Engineer: The target is an OmpA-like domain-containing protein from Hyphomicrobiales, possibly just one domain of it: MTSLHMTLLSTIKARPVARSPLSALGAMLGAAIWLTLGASGLAAAEAPLSPPKPALVRVLFEPETAVMGQTSREDLSAFAEDFRRRSGRLELRAYAGPPHDTSSNARRLALKRALSVRRVLVSNGVTAERIYVRALGGTSDSGPTDRVDVRLFGG

The starting design is a 67-residue minibinder: MTAEELYNSLNPEQQALFRKFLKAQGGNVSQFDEFFGGNASSSFSDPESFKEFAIDMMKEYAEYLDQ

Structure prediction before any mutation:
């Protein structure tokens, strides 16, 4: 009935890893080590993030906005003027929110960021039909969380 | 929920919106999932919540295209 409960995440913990724990001897030592090094356990809560794949242009944004940094806007404009004379299609991979955030708010901000990039590309002569948009939400790599990567589509 | 299942659940006005969205993304239904980076519906508590979200995203994109 209330629409607010819809935002809750469904699955958080992939279940499959419930196997061969440490040795039986390790039960006591593991606990003691865990207590003395307590912080060690928290690193396992998050999988290591992969480096980001290369992009033709990486456009950075101010946190929580779709406002491009000036350097990124200039780089994007220069790229567009060059790319309009080349063949191929572009994929705009847009991110927002903390890593792995799949929420609707993160994806909406990501969309706004992608569209601001698309506007610059089109304004500088890249045909609109050559541009594909991805509103991804939070990053799954170790790259900046407030960004749009411009890549070749179909790669 | 697949893109086809979503499309078939839409009213005619929403279906027209979906088609406009796909045309902007190259006209291939596979681009619906690619737009969200894969299995987006799994991050929603129920299919209706995902449907409302997806319609809103396509509306925002379509409104941008009309500018």
């Amino acid at each position: 009935m209330t629409s607010l409960h819809m935002t809750l995440l469904s699955t958080i913990k992939a279940r499959p890893v419930a196997r061969s724990p440490l040795s039986a001897l390790g039960a006591m030592l593991g606990a003691a080590i865990w207590l003395t090094l307590g912080a060690s356990g928290l690193a396992a809560a998050e999988a290591p993030l992969s480096p980001p794949k290369p992009a033709l242009v990486r456009v950075l944004f101010e946190p929580e906005t779709a406002v491009m940094g000036q350097t990124s806007r200039e780089d994007l404009s220069a790229f567009a003027e060059d790319f309009r004379r080349r063949s191929g299609r572009l994929e705009l991979r847009a991110y927002a929110g903390p890593p792995h955030d799949t929420s609707s708010n993160a994806r909406r901000l990501a969309l706004k960021r992608a569209l601001s990039v698309r506007r610059v590309l089109v304004s500088n002569g890249v045909t609109a039909e050559r541009i594909y948009v991805r509103a991804l939400g939070g990053t799954s790599d170790s790259g900046p969380t407030d960004r749009v990567d411009v890549r070749l589509f179909g790669g | 929920m697949t893109a086809e299942e979503l499309y078939n659940s839409l009213n005619p006005e929403q279906q027209a919106l979906f088609r406009k969205f796909l045309k902007a993304q190259g006209g291939n239904v596979s681009q619906f999932d690619e737009f969200f980076g894969g299995n987006a519906s799994s991050s929603f508590s129920d299919p209706e919540s995902f449907k409302e979200f997806a319609i809103d995203m396509m509306k925002e994109y379509a409104e941008y295209l009309d500018q």

How does it sit?

Analyst: Every structure and outcome here is a computed prediction, unchecked by experiment. Residues numbered up to 67 are the binder's, and higher numbers are the target's. The binder's fourth helix, from Phe53 to Tyr64, lies along a target helix bearing Arg107, Arg108, Leu111, Lys112, Leu115, Arg118 and Arg119. Gln25 in its second helix, and Gln31, Glu34 and Phe35 in its third, meet the target strand from Tyr132 to Ala135.

Engineer: Loop residue Gly26 grazes Tyr132, and Tyr61 rests on Leu115 and Val133. Does Gly26Phe/Tyr61Met make the binder stickier?

Analyst: No, much less sticky, the prediction says. The binder sits differently, with Phe26 against Glu129. Met61 keeps only Leu115, so perhaps the ring helps span the target's helix and strand.

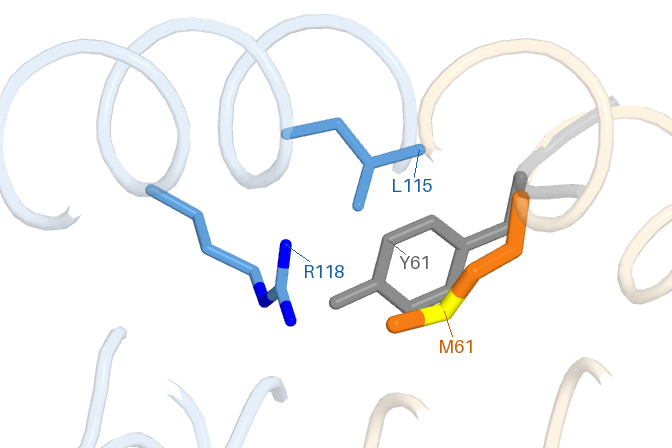
Tyr61Met near Leu115 and Arg118, with the old binder overlaid on the new pose, the old side chain gray, the new orange and target residues blue. Here and below, any dashes link polar atoms that lie close in one sampled model; the text counts only contacts that most of the models share.

Engineer: In a loop, Ala40 brushes Arg107 and Ser43 brushes Thr102. Is Ala40Glu/Ser43Thr beneficial, detrimental or neutral?

Analyst: Strongly detrimental, as modelled. No reliable pose emerges, so contacts cannot explain why.

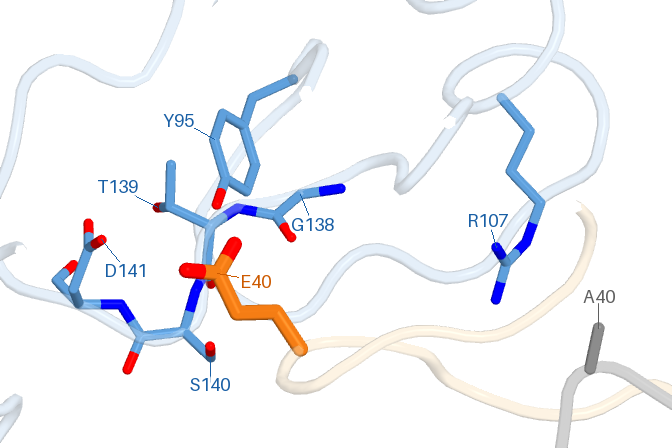
Ala40Glu overlaid on the earlier pose, near Tyr95 and Arg107.

Engineer: Gln31 touches Tyr132 and Arg134; Phe35 touches Leu111, Val133 and Ala135; Phe53 touches Ser104, Arg107 and Arg108. Tell me whether Gln31Glu/Phe35Trp/Phe53Leu affects binding.

Analyst: It seems to: predicted binding weakens sharply, and the placement becomes uncertain. Resizing two packed rings may spoil the fit.

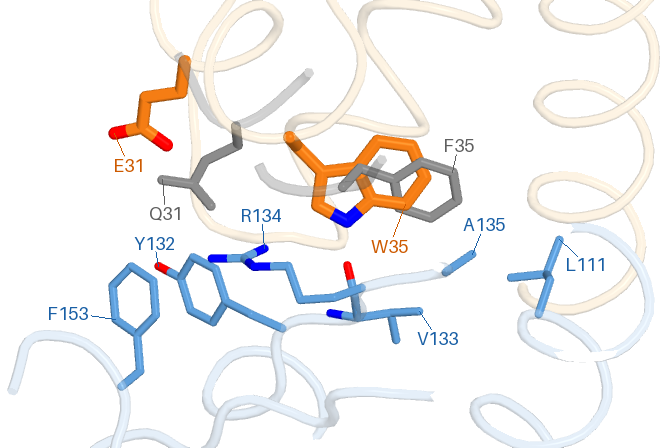
Phe35Trp and Gln31Glu overlaid on the earlier pose, near Leu111, Tyr132 and Arg134.

Engineer: Gln31's link to Arg134 is a hydrogen bond, while loop residue Ser45 has no lasting contact. Is Gln31Arg/Ser45Leu stickier?

Analyst: No, it is predicted to be less sticky. Arg31 lies against Tyr132 and Phe153 but loses that bond, and Leu45 stays unengaged. Glu34 and Tyr61 leave the strand. A positive charge may sit poorly beside Arg134.

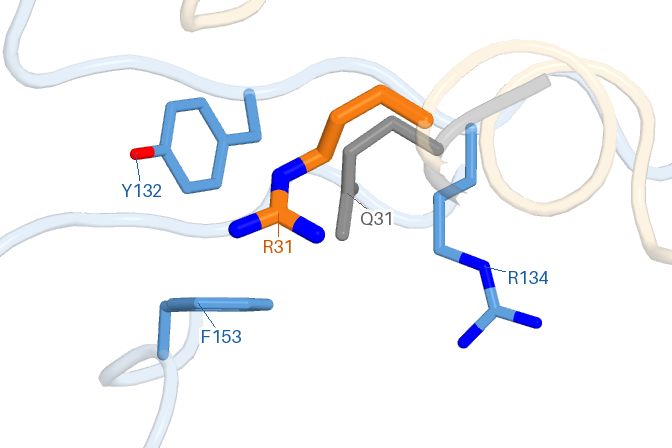
Gln31Arg beside Tyr132, Arg134 and Phe153.

Engineer: Phe53 sits against Ser104, Arg107 and Arg108, while Glu60 touches Leu111 and forms a salt bridge with Lys112. How would you label Phe53Tyr/Glu60Asn?

Analyst: Highly detrimental in the prediction, with no trustworthy pose. Asparagine cannot keep the salt bridge, though the added hydroxyl could also matter.

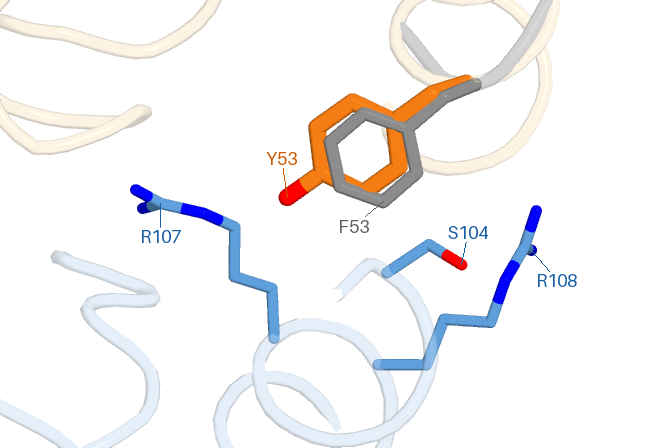
Phe53Tyr overlaid on the earlier pose, near Ser104, Arg107 and Arg108.

Engineer: Gln25 hydrogen-bonds to Val133's backbone, while Gly26 and Ala40 only skim the target. Does Gln25Leu/Gly26Met/Ala40Arg affect binding?

Analyst: Apparently: modelled binding weakens greatly, and no dependable pose remains. Leucine's side chain cannot make that bond, and Arg40 might repel Arg107.

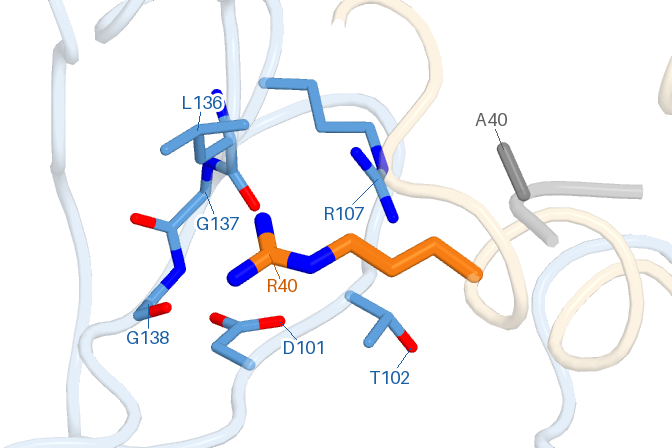
Ala40Arg overlaid on the earlier pose, near Thr102 and Arg107.

Engineer: Glu34 leans on Arg134, and Tyr64 on Leu115, Arg118 and Arg119. Does Glu34Arg/Tyr64Asp make it stickier?

Analyst: No, about equally sticky by prediction, so the starting design stays. The pose shifts, and Asp64 forms salt bridges with Arg118 and Arg119. Arg34 pairs with Glu91 but sits near Arg93 and Arg134, so attraction and repulsion may cancel.

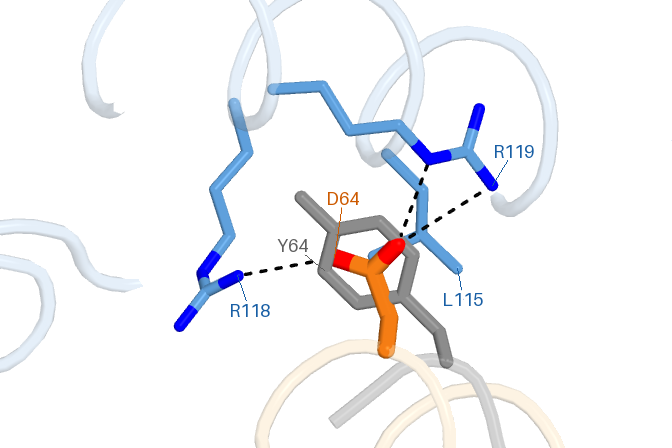
Tyr64Asp beside Leu115, Arg118 and Arg119.

Engineer: Gln31 meets Tyr132 and Arg134, Phe53 lies against Arg107 and Arg108, and Asp56 pairs with Arg108. Which label fits Gln31Phe/Phe53Ser/Asp56Gln?

Analyst: Detrimental, by a large computed margin. Phe31 touches Tyr132 and Phe153, Ser53 only bonds to Ser104, and Gln56 loses the salt bridge. Glu60 leaves Lys112 for Arg108. Losing both ring and charge around Arg108 probably hurts.

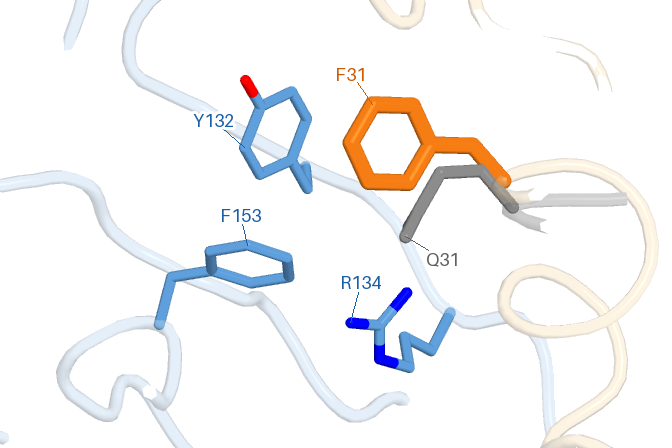
Gln31Phe beside Tyr132, Arg134 and Phe153.

Engineer: Phe36, in the third helix, bonds to Arg107 through its backbone, and Tyr64 covers Leu115, Arg118 and Arg119. Does Phe36Leu/Tyr64Asp affect binding?

Analyst: It seems to: predicted binding improves, making this the best design so far. Leu36 keeps the backbone bond, Asp64 bridges both arginines, and in the shifted pose Ser43 bonds to Thr102. An acid plausibly suits this positive patch, though Leu36 may share the credit.

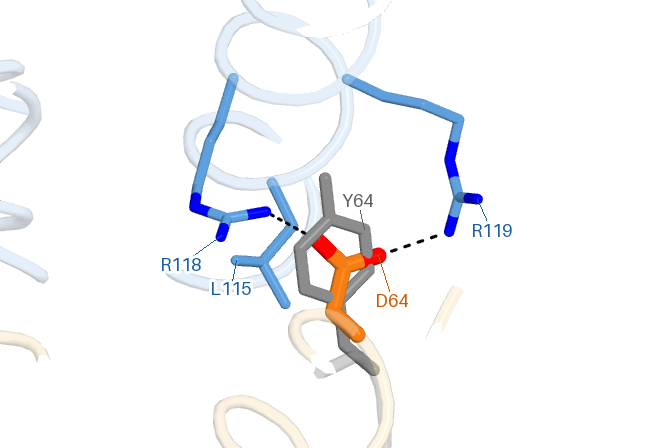
Tyr64Asp with Leu115, Arg118 and Arg119.

Engineer: Now Asp64 holds those bridges, and Glu34 still touches Arg134. Is Glu34Arg/Asp64Asn stickier?

Analyst: No, less sticky in the model. Arg34 again pairs with Glu91 while close to Arg134, and Asn64 retains only Leu115. Both variants with Arg34 trail the best design so far, and the one lacking the acid falls below it too, which suggests that charge matters at these sites.

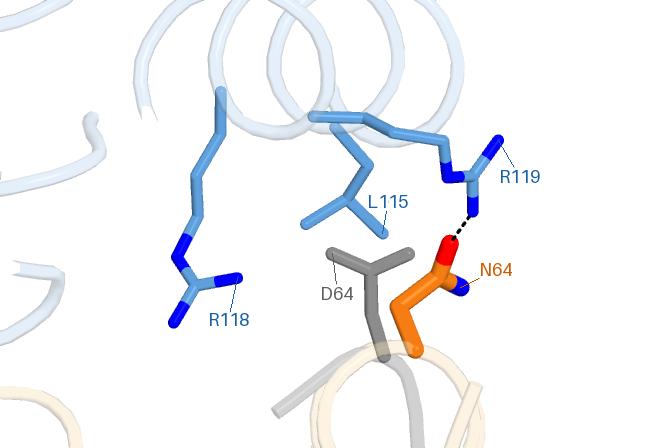
Asp64Asn beside Leu115, Arg118 and Arg119.

Engineer: Ala40 skims Arg107, Ser43 bonds to Thr102, and Asp64 pairs with Arg118 and Arg119. Your label for Ala40Gln/Ser43Thr/Asp64Gln?

Analyst: Detrimental, as predicted. Gln40 bonds to Arg107, but Thr43 loses the Thr102 bonds. Gln64 hydrogen-bonds to Arg118 and Leu115's backbone, probably a poor trade for salt bridges.

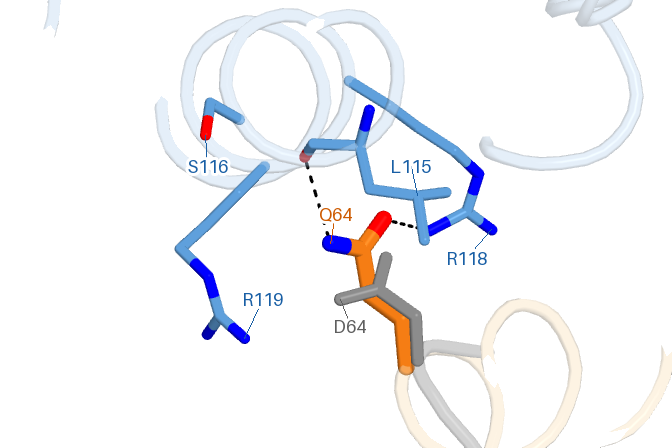
Asp64Gln beside Leu115, Arg118 and Arg119.

Engineer: Glu34 touches Arg134, Glu60 reaches Leu111 and Lys112, and Leu65 grazes Arg118. Does Glu34Lys/Glu60Asp/Leu65Phe affect binding?

Analyst: It appears to: computed binding weakens. Lys34 still touches Arg134, and Phe65 meets Arg118 and Ala128. Asp60 loses the Lys112 bridge, perhaps because it is one carbon too short.

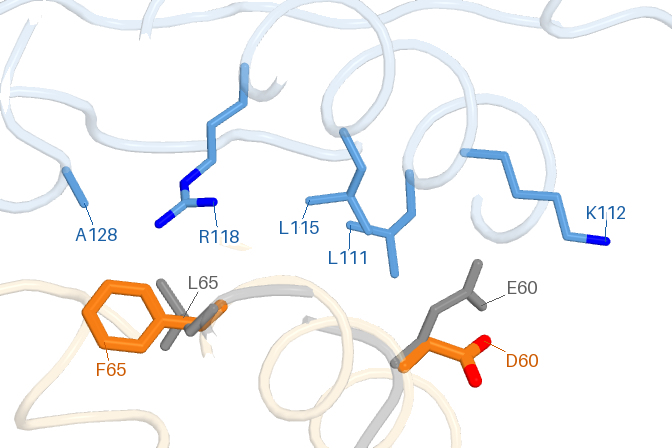
Glu60Asp and Leu65Phe near Leu111, Lys112, Arg118 and Ala128.

Engineer: Phe21, in the second helix, has no persistent target contact, and Ser43 bonds to Thr102. Does Phe21Val/Ser43Asn make it stickier?

Analyst: Yes, it is predicted to be stickier, and becomes the best design so far. Asn43 touches Thr102 and bonds to Arg107, as Gly37's backbone now does too. Holding that arginine may help. Val21 stays off the target, so contacts cannot show its role.

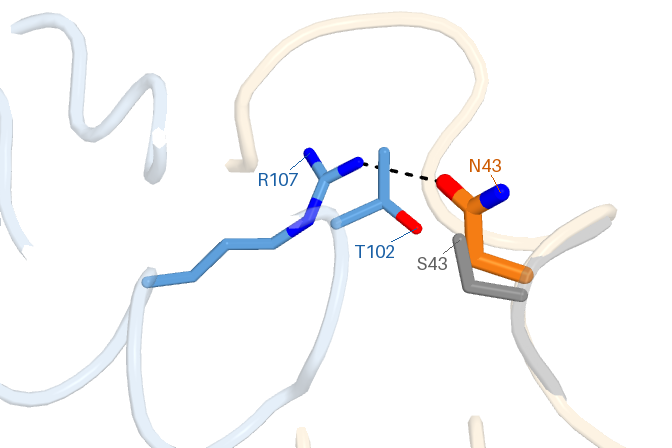
Ser43Asn beside Thr102 and Arg107.

Engineer: Glu34 rests on Arg134, Asn43 bonds to Arg107, and Asp64 bridges Arg118 and Arg119. How do you label Glu34Ala/Asn43Ser/Asp64Glu?

Analyst: Beneficial in the prediction, so it carries forward. Ala34 still touches Arg134, the restored Ser43 bonds to Arg107, and Glu64 bridges only Arg119. Gln25 and Gln31 settle against Tyr132, which may help, but the contacts give no clear cause.

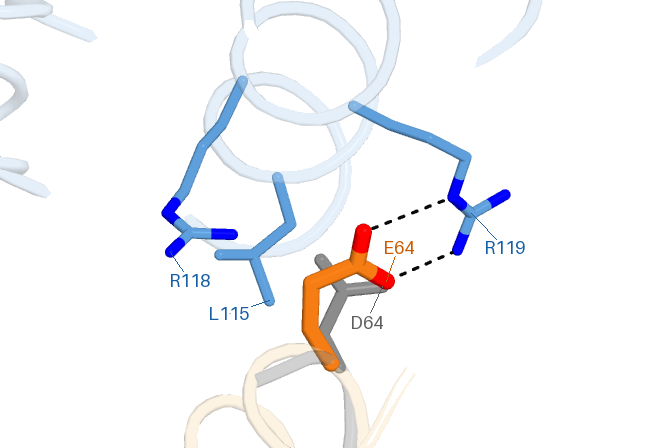
Asp64Glu near Leu115, Arg118 and Arg119, with the old binder overlaid on the new pose.

Engineer: Gln25 touches Tyr132 and bonds to Val133's backbone, while Gln31 lies on Tyr132 and Phe153. Does Gln25Val/Gln31Phe affect binding?

Analyst: It seems to: predicted binding weakens sharply. Val25 merely brushes Tyr132, and Phe31 keeps only Phe153. The strand's exposed backbone likely wants a polar partner.

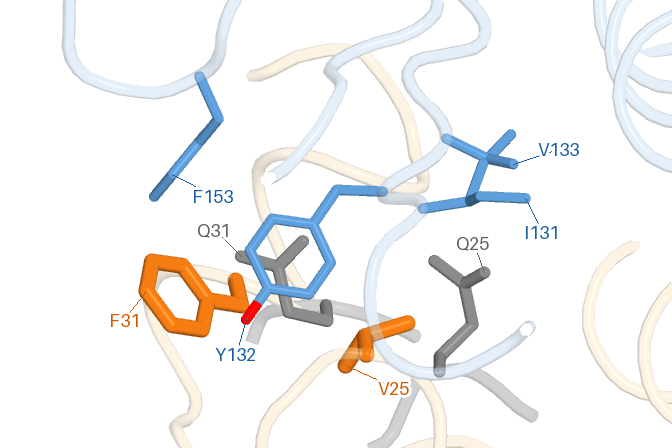
Gln31Phe and Gln25Val near Tyr132, Val133 and Phe153.

Engineer: Loop residue Gly38 skims Arg107, Glu64 pairs with Arg119, and Leu65 grazes Arg118. Is Gly38Trp/Glu64Tyr/Leu65Gly stickier?

Analyst: No, far less sticky as modelled. Trp38 gains little contact, Gly65's backbone bonds to Arg118, and Tyr64 keeps only Leu115. The lost salt bridge may contribute, as may glycine loosening the helix.

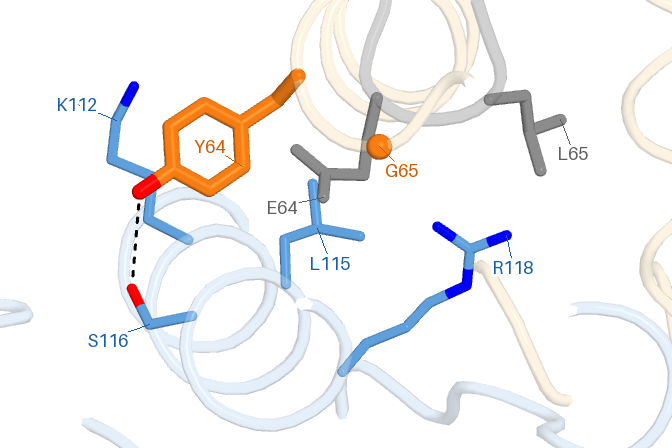
Glu64Tyr and Leu65Gly near Leu115 and Arg118, with the old binder overlaid on the new pose.

Engineer: Ala24 brushes Ile131 and Tyr132, Asp56 pairs with Arg108, and Tyr61 spans Leu115 and Val133. What label for Ala24Met/Asp56Tyr/Tyr61Trp?

Analyst: Strongly detrimental, by prediction. Met24 reaches Ala128, and Trp61 keeps both partners. Tyr56 bonds to Lys112 but gives up the Arg108 bridge, and Phe53 leaves Arg108. A weaker hold there is a plausible cause.

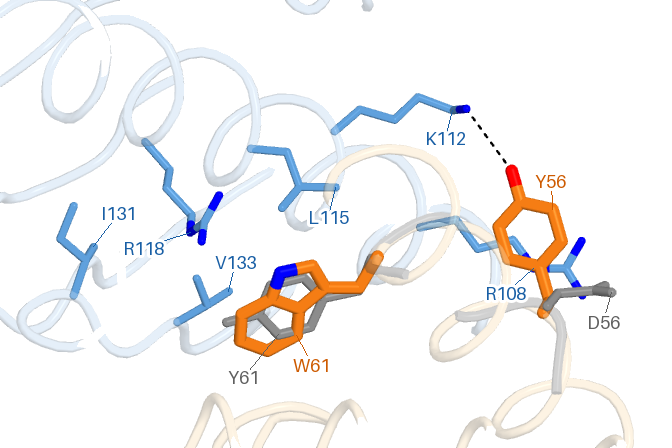
Tyr61Trp and Asp56Tyr near Arg108, Lys112, Leu115 and Val133.

Engineer: Phe35 rests on Leu111 and bonds to Ala135, backbone to backbone, while Glu64 bridges Arg119. Does Phe35Pro/Glu64Tyr affect binding?

Analyst: It seems to: computed binding weakens greatly, with no credible pose. Proline lacks both the aromatic ring and a backbone NH, and tyrosine lacks the charge; any of these could matter.

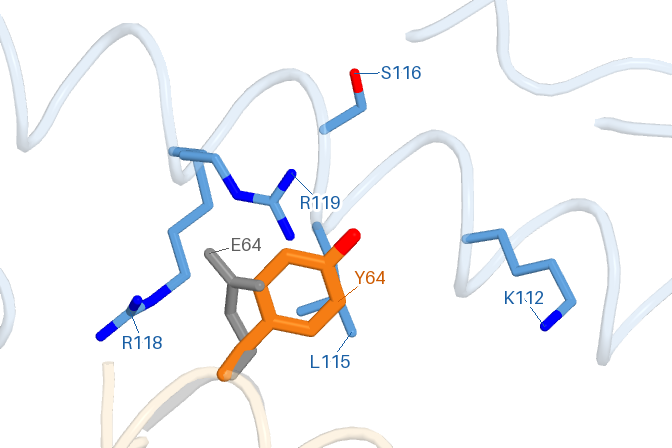
Glu64Tyr overlaid on the earlier pose, near Leu115, Arg118 and Arg119.

Engineer: Gln31 lies on Tyr132 and Phe153, and Leu65 skims Arg118. Does Gln31Asp/Leu65Ile make it stickier?

Analyst: No, it is predicted to be less sticky. Ile65 meets Arg118, but Asp31 leaves both rings and only grazes Arg134, perhaps lacking glutamine's reach.

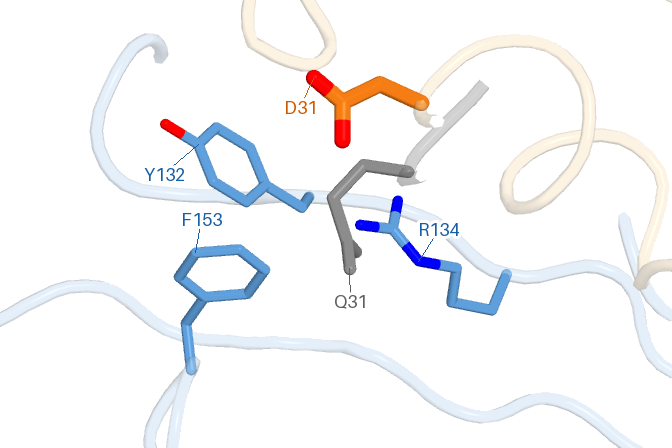
Gln31Asp beside Tyr132, Arg134 and Phe153.

Engineer: Which design comes out best overall?

Analyst: The one carrying Phe21Val/Glu34Ala/Phe36Leu/Tyr64Glu relative to the start. It is predicted to bind far better, with a confidently modelled interface: MTAEELYNSLNPEQQALFRKVLKAQGGNVSQFDAFLGGNASSSFSDPESFKEFAIDMMKEYAEELDQ

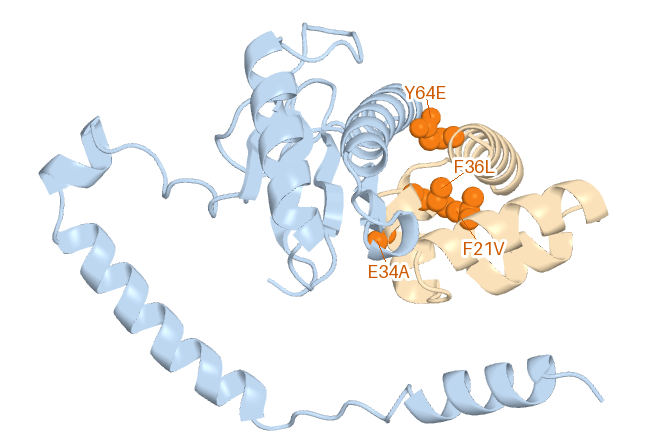
The final complex, with the target pale blue, the binder pale orange and side chains that differ from the start as orange spheres.

Engineer: What does this target want from a binder?

Analyst: Every step combines substitutions, so individual roles remain inferences. Along the target's positive helix, the predictions favor acids: Asp56 for Arg108, Glu60 for Lys112, and glutamate or aspartate at 64 for Arg119. They favor hydrophobic packing from Phe35, Phe53, Met57 and Tyr61 against Leu111, Leu115, Val133 and the stems of Arg107 and Arg108.

At the strand, they favor Gln25 bonding to Val133's backbone, Gln31 lying on Tyr132 and Phe153, and Phe35's backbone pairing with Ala135, while alanine suffices at 34. Arg107 is held by the backbones of Leu36 and Gly37 and by a small polar residue at 43.

They argue against neutralizing the acids, shortening Glu60, swapping the aromatic rings at 35, 53 and 61, replacing either glutamine, adding positive charge near Arg134, or enlarging Gly26, Gly38 or Ala40.